# A binder for a VapB-type antitoxin, one substitution at a time

## How the starting design sits

Our target is a VapB-type antitoxin from Caldisphaera, and our binder is an antibody Fv, a heavy and a light chain. Every structure and every binding effect here was computed; nothing was measured at the bench. Residues are numbered sequentially along each chain.

Target sequence: MSSNIIRVGNKQIEINDEVLLKIRKYANTEMTLDELSKQLGLDGWEEAYEFVKKVPAWLLRSYSKSLVKGS

Starting design: VH: EVQLVESGGGLVQPGGSLRLSCVASGLILNNRANSWVRQAPGKGLEWVSAIAGFGGSTYYSDSVKGRFTISRDSSMNTLYLQMDSLRVEDTAVYFCARNLRPFPIDDPGGLGPLRYWGQGTLVTVSS VL: QSVVTQPPSVSAAPGQKVTISCSGGSFGSDDYGVSWYQQLPGTAPKLLIYDNDYRESGIPDRFSGSKSGTSATLDITGLQTGDEADYYCGTEDDSKPGVVFGGGTKLTVL

Predicted starting complex, target first:
């Protein structure tokens, strides 16, 4: 994949280092979808839920340090 | 402080039924998946069942499928395990456990490791 | 269901190092992590390591994990008598969302 951009509603979120930290915090703590939506500039928990469903599974785990999977 | 407190264990005859409860505090039950794990006396850990966050999809090990039902009550922040048609081999300490993730990601996906554990409740199935 | 294998027991003196191994069919997948749990006598399990090598908050750095090929390890250095416990690895089966636990390893500190 040449791009790590996720579309939710009419928004686009590029998965850069800043966004990865927020995803990792959500995945590894009791952070709510409401709080994730605020962190990502999304409209409510519903958009955060759709966003999380579109994130590749390996990024939701605490391990990934790179946006280029499999290079 | 996260706490998971199980109750409802006891002595029951084969073929009987029992309902376990797990009251959670310090977390919102629906934010992540929750599991039951059991440990027969002197044996290892065996995952029994899980309920995913949000939509609440349920999952069962083959050994209990059709006999056990996992559920939750969000207003009481309580997880349940209804155990029907109990067998002697169901004798174990039953732990309530909190999965790291809310739902399986990708098919089949995983719910992640078990971060928080209760102290367990003993179920003895004996005639 | 996949079998996850651990040695039944290991032992070492206080201050020494032990390595507990864990192997299974699903370990070849980079999509699933290995976790490690400590169960002190008469208590519930406690998460030590998740996603192969991440320490849970509050776990001393003398506990460490790794995964390579079809095998994972838990290393414990500077052994203390309080480390005497059963240790379980766990991983997720590719075919279902449940945790597949190893059979457990009893650590004796002599």
């Amino acid at each position: 994949m040449s791009s790590n951009i996720i579309r939710v509603g009419n928004k686009q979120i590029e998965i850069n280092d800043e966004v990865l930290l927020k995803i990792r915090k959500y995945a590894n703590t009791e952070m709510t979808l409401d709080e994730l939506s605020k962190q990502l500039g999304l409209d409510g928990w519903e958009e955060a839920y759709e966003f999380v469903k579109k994130v590749p599974a390996w990024l939701l785990r605490s391990y990934s340090k790179s946006l280029v999977k499999g290079s | 402080e996260v706490q998971l407190v199980e109750s409802g264990g006891g002595l029951v005859q084969p073929g009987g039924s029992l309902r376990l409860s797990c009251v959670a505090s310090g977390l919102i039950l629906n934010n992540r998946a929750n599991s039951w794990v059991r440990q027969a006396p002197g044996k290892g850990l065996e995952w029994v069942s899980a309920i995913a966050g949000f939509g609440g999809s349920t999952y069962y090990s083959d050994s209990v499928k059709g006999r056990f039902t996992i559920s939750r009550d969000s207003s009481m922040n309580t997880l349940y395990l209804q155990m029907d048609s109990l067998r002697v081999e169901d004798t174990a300490v039953y732990f309530c456990a909190r999965n790291l993730r809310p739902f399986p990601i990708d098919d089949p996906g995983g719910l992640g490791p078990l971060r928080y554990w209760g102290q367990g409740t003993l179920v003895t199935v004996s005639s | 269901q996949s079998v996850v294998t651990q040695p039944p027991s290991v032992s070492a003196a206080p201050g020494q190092k032990v390595t507990i191994s864990c192997s299974g069919g699903s370990f070849g997948s980079d999509d699933y992590g290995v976790s490690w749990y400590q169960q002190l006598p008469g208590t519930a399990p406690k998460l030590l390591i998740y996603d192969n090598d991440y320490r849970e908050s509050g776990i001393p750095d003398r506990f460490s994990g790794s995964k390579s090929g079809t095998s994972a390890t838990l290393d414990i250095t500077g052994l203390q008598t309080g480390d005497e416990a059963d240790y379980y690895c766990g991983t997720e089966d590719d075919s279902k969302p449940g945790v597949v636990f190893g059979g457990g390893t009893k650590l004796t500190v002599l």

The heavy chain did most of the holding. Its R32 side chain hydrogen-bonded to the target's backbone at Y26, T29 and M31, while R98 formed a salt bridge with target E30. F54 packed against L33 and Y49, L100 against N28, F103 against V52 and K53, and I105 against A57 and L60. The light chain covered the other end, where D51 and Y54 held target S62 and D31 reached R61 through its backbone. Each mutant below was compared with the running best, which at first was this design.

## Heavy Y116 and light Y50

The first mutant carried two substitutions, heavy Y116T and light Y50E. Heavy Y116 had lightly touched target E30, and light Y50 had brushed N28 and S62. The mutant came out behind in the prediction, so the starting design stayed. Neither new side chain was placed with confidence. Threonine is much smaller than tyrosine and has no ring, which may have cost contact.

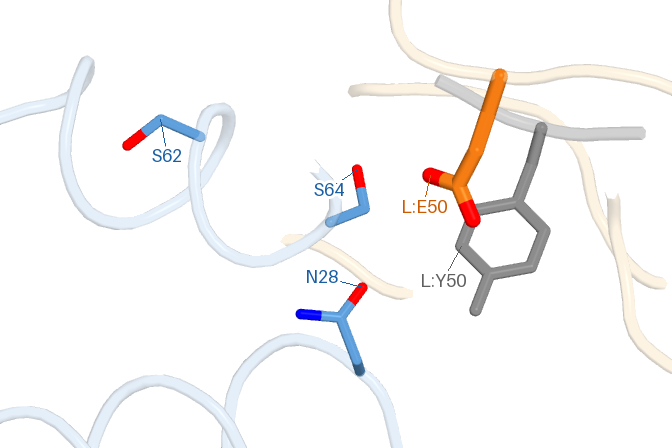
Light Y50E near target N28, S62 and S64, with the old side chain gray, the new one orange and the target blue. The close-ups each come from a single predicted structure, whose polar contacts are dashed; some don't hold up in repeat predictions, and the text doesn't count them.

The next mutant paired heavy Y116L with light Y50F, at the same two light contacts. Again the modelled interface deteriorated, and the running best was kept. L116 found no steady partner and F50 only grazed N28. The binder also shifted, losing the L100 contact with N28 and the light D31 bond to R61. Leucine, like threonine, lacks tyrosine's ring, but the paired changes can't be separated.

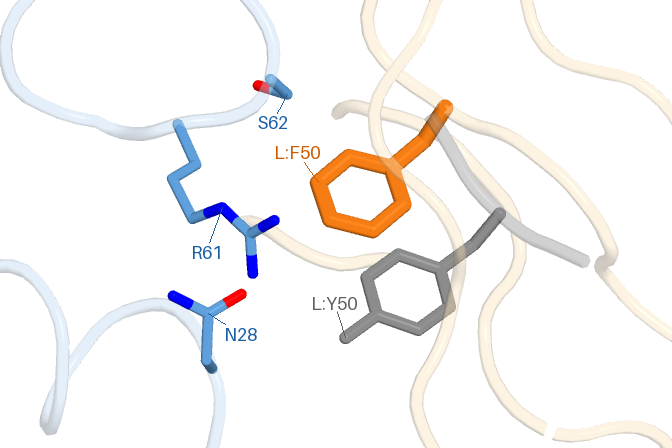
Light Y50F near target N28, R61 and S62.

## Between target E30 and R61

Heavy R101V came next, alone. R101 had packed along target R61. The substitution was predicted to impair binding and was dropped. V101 made only slight contact with A27 and L60, and in the shifted pose light D51 lost its hydrogen bonds to S62. Valine is shorter than arginine and uncharged, so it probably could not replace that reach.

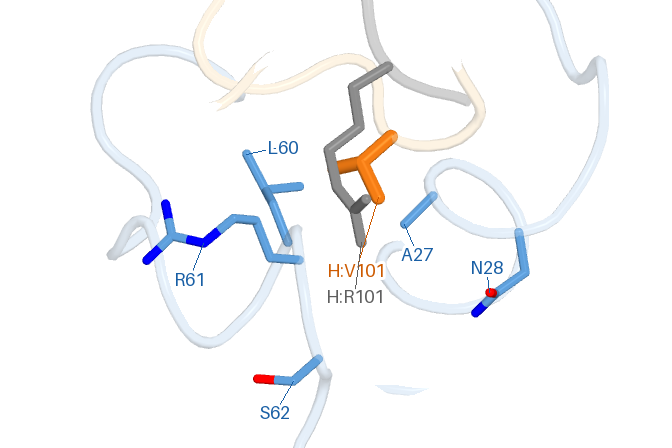
Heavy R101V near target A27, N28, L60, R61 and S62.

Heavy R98F was then combined with light Y32E. R98 held the salt bridge to target E30; light Y32 lightly touched R61. The predicted effect was strongly negative, and the running best stood. Neither new residue had a trustworthy position. Phenylalanine has no charge with which to answer E30, a likely part of the loss, though light Y32E may have contributed.

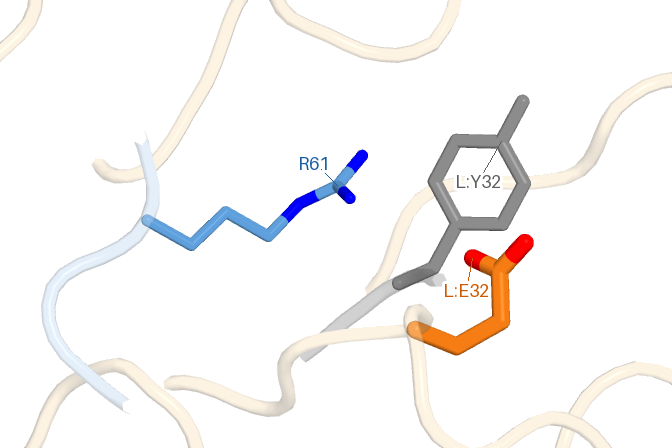
Light Y32E near target R61, with the mutant laid onto the earlier design's pose.

Another double mutant joined heavy R32N to heavy R101Y. R32 had gripped the backbone of Y26, T29 and M31 and packed on Y26 and E30; R101 lay against R61. This mutant fell far behind in the prediction and was discarded. Both new side chains were poorly resolved in the model. Asparagine is shorter than arginine and carries no positive charge to set beside E30, a plausible share of the damage.

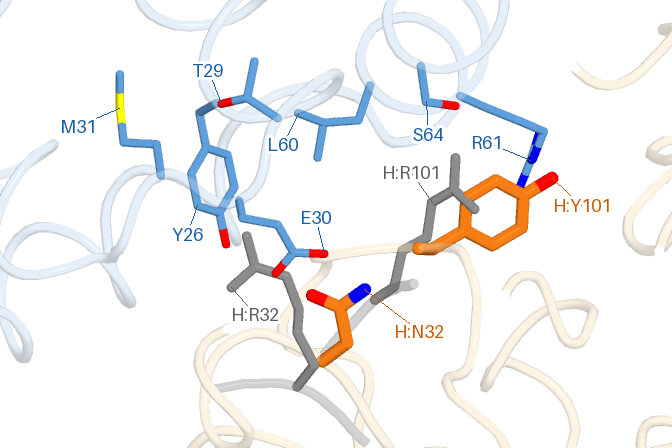
Heavy R32N and R101Y near target Y26, T29, E30, M31, L60, R61 and S64.

Heavy L27F and N31D followed together. L27 packed on target E30, and N31 sat lightly against Y26, E30 and T32. The modelled interface deteriorated, so neither substitution was kept. F27 made a weaker contact with E30, D31 still only skimmed Y26 and T32, and light Y54 lost its bond to the S62 backbone. Aspartate put a negative charge near the negative E30, which probably didn't help.

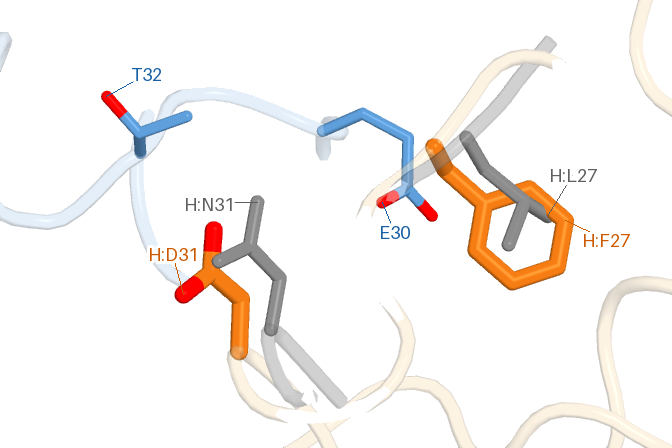
Heavy N31D and L27F near target E30 and T32.

## The heavy CDR-H3 tip and R32 again

Heavy F103V replaced a ring that had packed on target V52 and K53. The prediction was essentially neutral, and the running best did not change. V103 had no steady contact, and both heavy I105 and light Y54 lost packing. The lost contacts alone would suggest a penalty, so they do not explain this result.

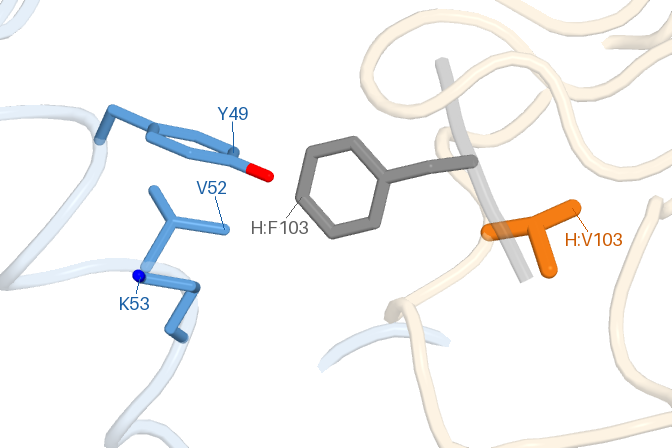
Heavy F103V near target Y49, V52 and K53.

Heavy R32Y then appeared with heavy R101Y, at the arginines already described against the Y26–M31 stretch and R61. Predicted binding was again severely impaired, and the mutant was set aside. Neither tyrosine had a reliable pose. Tyrosine is polar and aromatic but has no positive charge, so it likely could not stand in for R32 beside E30.

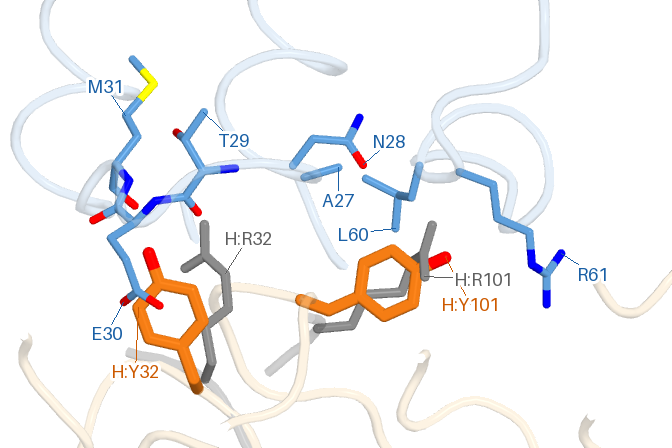
Heavy R32Y and R101Y near target A27, N28, T29, E30, M31, L60 and R61, with the mutant laid onto the earlier design's pose.

## Heavy position 54 and its neighbors

Heavy F54I was a single substitution in CDR-H2, where F54 packed on target L33 and Y49. This mutant came out ahead in the prediction and became the running best. I54 kept both contacts, and nearby N31 now hydrogen-bonded to the backbone of E30 and M31 and packed on T32. Isoleucine is smaller but still greasy, so it may have suited the pocket while letting N31 settle closer.

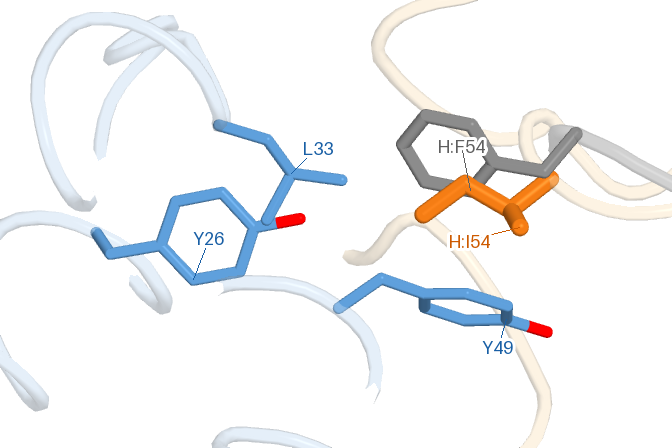
Heavy F54I near target Y26, L33 and Y49.

With I54 in place, heavy L100K was tried. L100 packed on target N28. The substitution was predicted to impair binding, and I54 alone was carried on. K100 only grazed A27 and N28. In the shifted pose R101 gained S64, but N31 lost its bond to E30 and F103 left Y49. Swapping a greasy side chain for a charged one probably weakened the packing here.

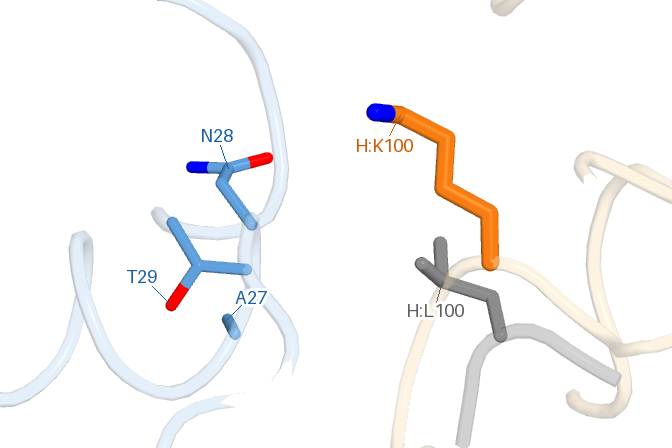
Heavy L100K near target A27, N28 and T29.

Heavy L27F now came by itself. In the running best, L27 barely met target E30. The predicted effect was negative, and L27 stayed. F27 actually packed more fully on E30, but N31 lost its hydrogen bonds to E30 and M31 and its packing on T32. The bulkier ring may have disturbed that neighbor.

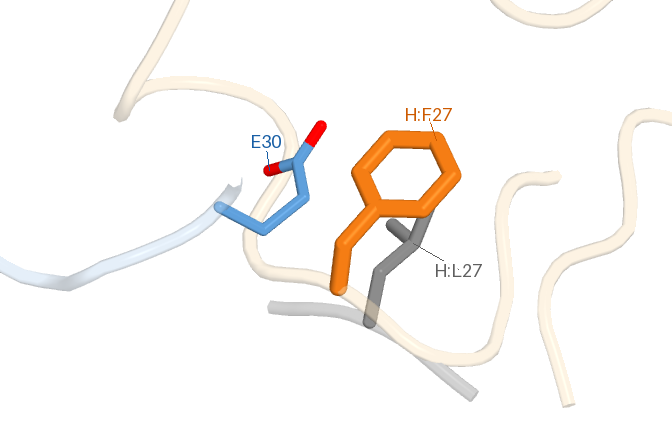
Heavy L27F near target E30.

Heavy R32F tested the arginine on its own, with its bonds to the Y26, T29 and M31 backbone and its packing on Y26 and E30. The modelled interface deteriorated badly, and R32 was retained. F32 could not be placed with confidence. Phenylalanine can neither hydrogen-bond through its side chain nor offer a charge to E30, which fits the large loss.

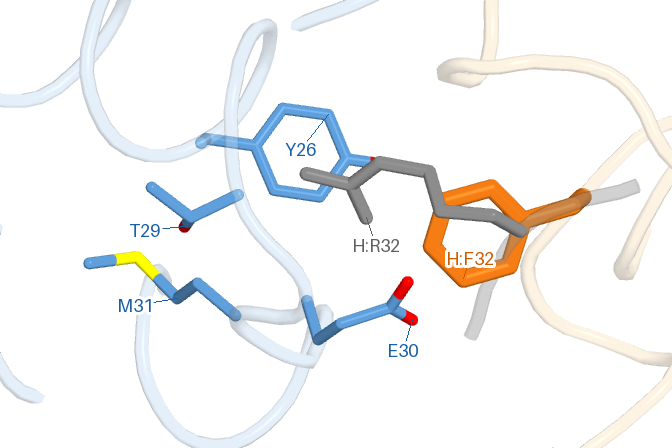
Heavy R32F near target Y26, T29, E30 and M31.

Heavy I54G was joined by light Y54F. Heavy I54 packed on target L33 and Y49; light Y54 was just touching Y63. The pair came out behind in the prediction, and the running best held. Heavy G54 only brushed Y49, and N31's contacts vanished, although light F54 now packed on S62. Glycine has no side chain to fill the greasy spot, a likely cost, but light Y54F was never tested apart.

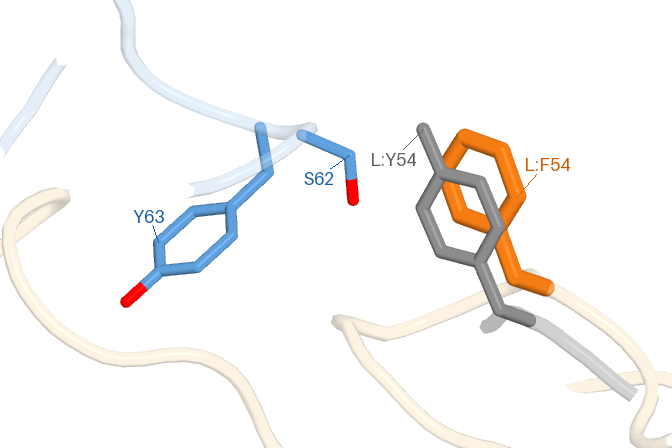
Light Y54F near target S62 and Y63.

## Light CDR-L1 facing R61

Light G33E put an acid where glycine had no steady target contact. The predicted effect was close to nil, so G33 was kept. E33 packed on target R61, and heavy F103 regained K53. Opposite charges might have promised more, but the model showed no salt bridge, and the contacts do not explain why the gain failed to register.

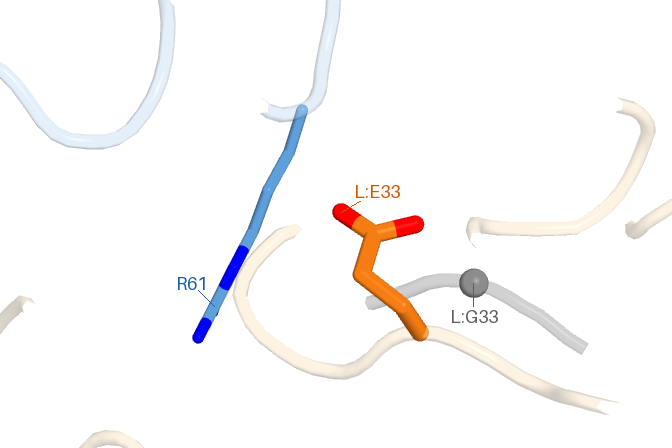
Light G33E near target R61.

Two substitutions then arrived together, heavy I105P and light G33Y. I105 packed on target A57, L60 and R61; light G33 touched nothing steadily. The mutant was predicted to improve binding, and both substitutions joined I54 in the running best. P105 made no steady contact, while light Y33 packed on R61. The pose shifted: heavy R101 bonded to the A27 backbone and F103 reached Y26, though D106 lost its salt bridge with R61. Tyrosine's large ring plausibly helped cover R61, but the proline's share is unknown.

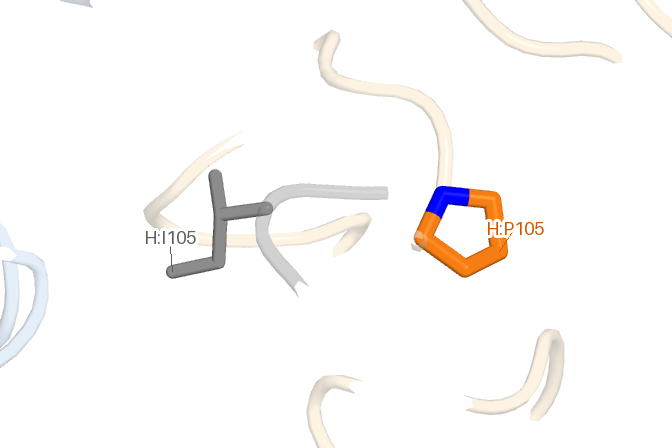
Heavy I105P, with the old binder laid onto the new pose and no target residue close enough to be drawn.

## The CDR-H1 edge at E30 and T32

Heavy N31E changed a residue bonded to the backbone of target E30 and packed on T32. It was predicted to impair binding and was not adopted. E31 packed on T32 and L33 and bonded to the L33 backbone, yet R32 lost its packing on E30 and R101 its bonds to A27 and N28. An extra negative charge close to E30 is a likely problem.

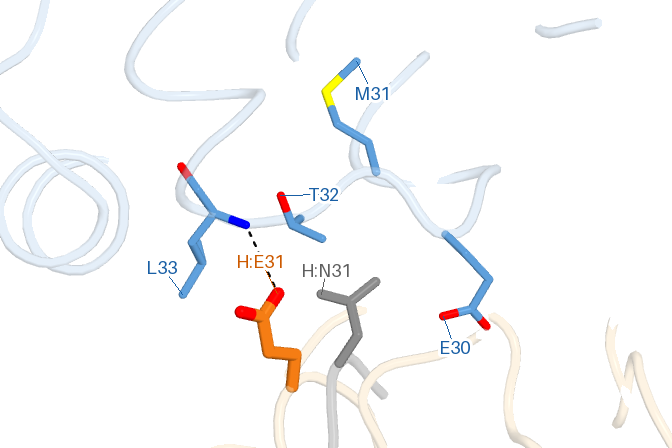
Heavy N31E near target E30, M31, T32 and L33.

Heavy N31E returned with heavy R101V. N31 held the same contacts, while R101 bonded to the A27 backbone and N28 and lay against R61 despite their like charges. The modelled interface deteriorated here too, and the running best remained. E31 again settled on T32 and L33; V101 kept only its packing on R61, and D107 lost its bond to Y49. Valine cannot make R101's side-chain hydrogen bonds, a probable part of the loss.

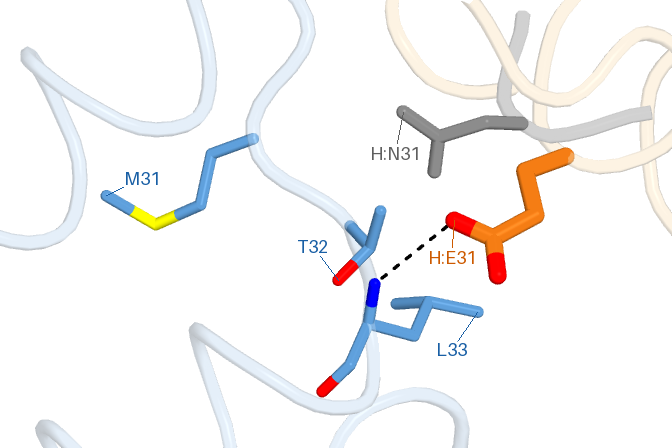
Heavy N31E near target M31, T32 and L33, with the old binder laid onto the new pose.

The overall best therefore carried heavy F54I, heavy I105P and light G33Y. It was predicted to bind far better than the start, with moderate confidence in its modelled interface.

Final design: VH: EVQLVESGGGLVQPGGSLRLSCVASGLILNNRANSWVRQAPGKGLEWVSAIAGIGGSTYYSDSVKGRFTISRDSSMNTLYLQMDSLRVEDTAVYFCARNLRPFPPDDPGGLGPLRYWGQGTLVTVSS VL: QSVVTQPPSVSAAPGQKVTISCSGGSFGSDDYYVSWYQQLPGTAPKLLIYDNDYRESGIPDRFSGSKSGTSATLDITGLQTGDEADYYCGTEDDSKPGVVFGGGTKLTVL

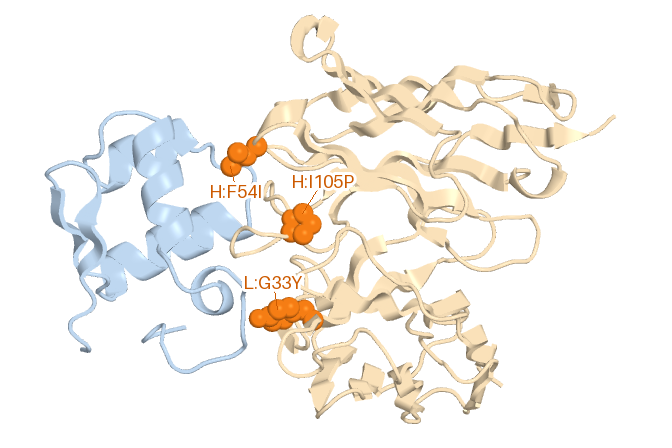
The whole final complex, with the target pale blue, the binder pale orange and the side chains that differ from the start as orange spheres.

## What this target wants from a binder

The predictions favor a long, positively charged side chain at heavy 32, facing the Y26–M31 stretch: asparagine, tyrosine and phenylalanine all fell far behind, the last of them on its own. Heavy R98 looks similarly valuable against E30, though it was replaced only alongside light Y32E. Keep R101 as well, since valine alone was predicted to be worse.

Against L33 and Y49, a mid-sized greasy residue at heavy 54 was favored; glycine did poorly, but in company. Heavy L100 is better left greasy than made lysine. Near E30, avoid acids at heavy 31 and leave L27 in place. Heavy F103 seems more tolerant, as valine changed little.

Around R61, tyrosine at light 33 is promising, but only together with heavy I105P; glutamate there was neutral. Heavy Y116 and light Y50 are safer left alone, although they were only ever changed as a pair. All of this is what the models favor, and whether any of these designs binds remains unknown.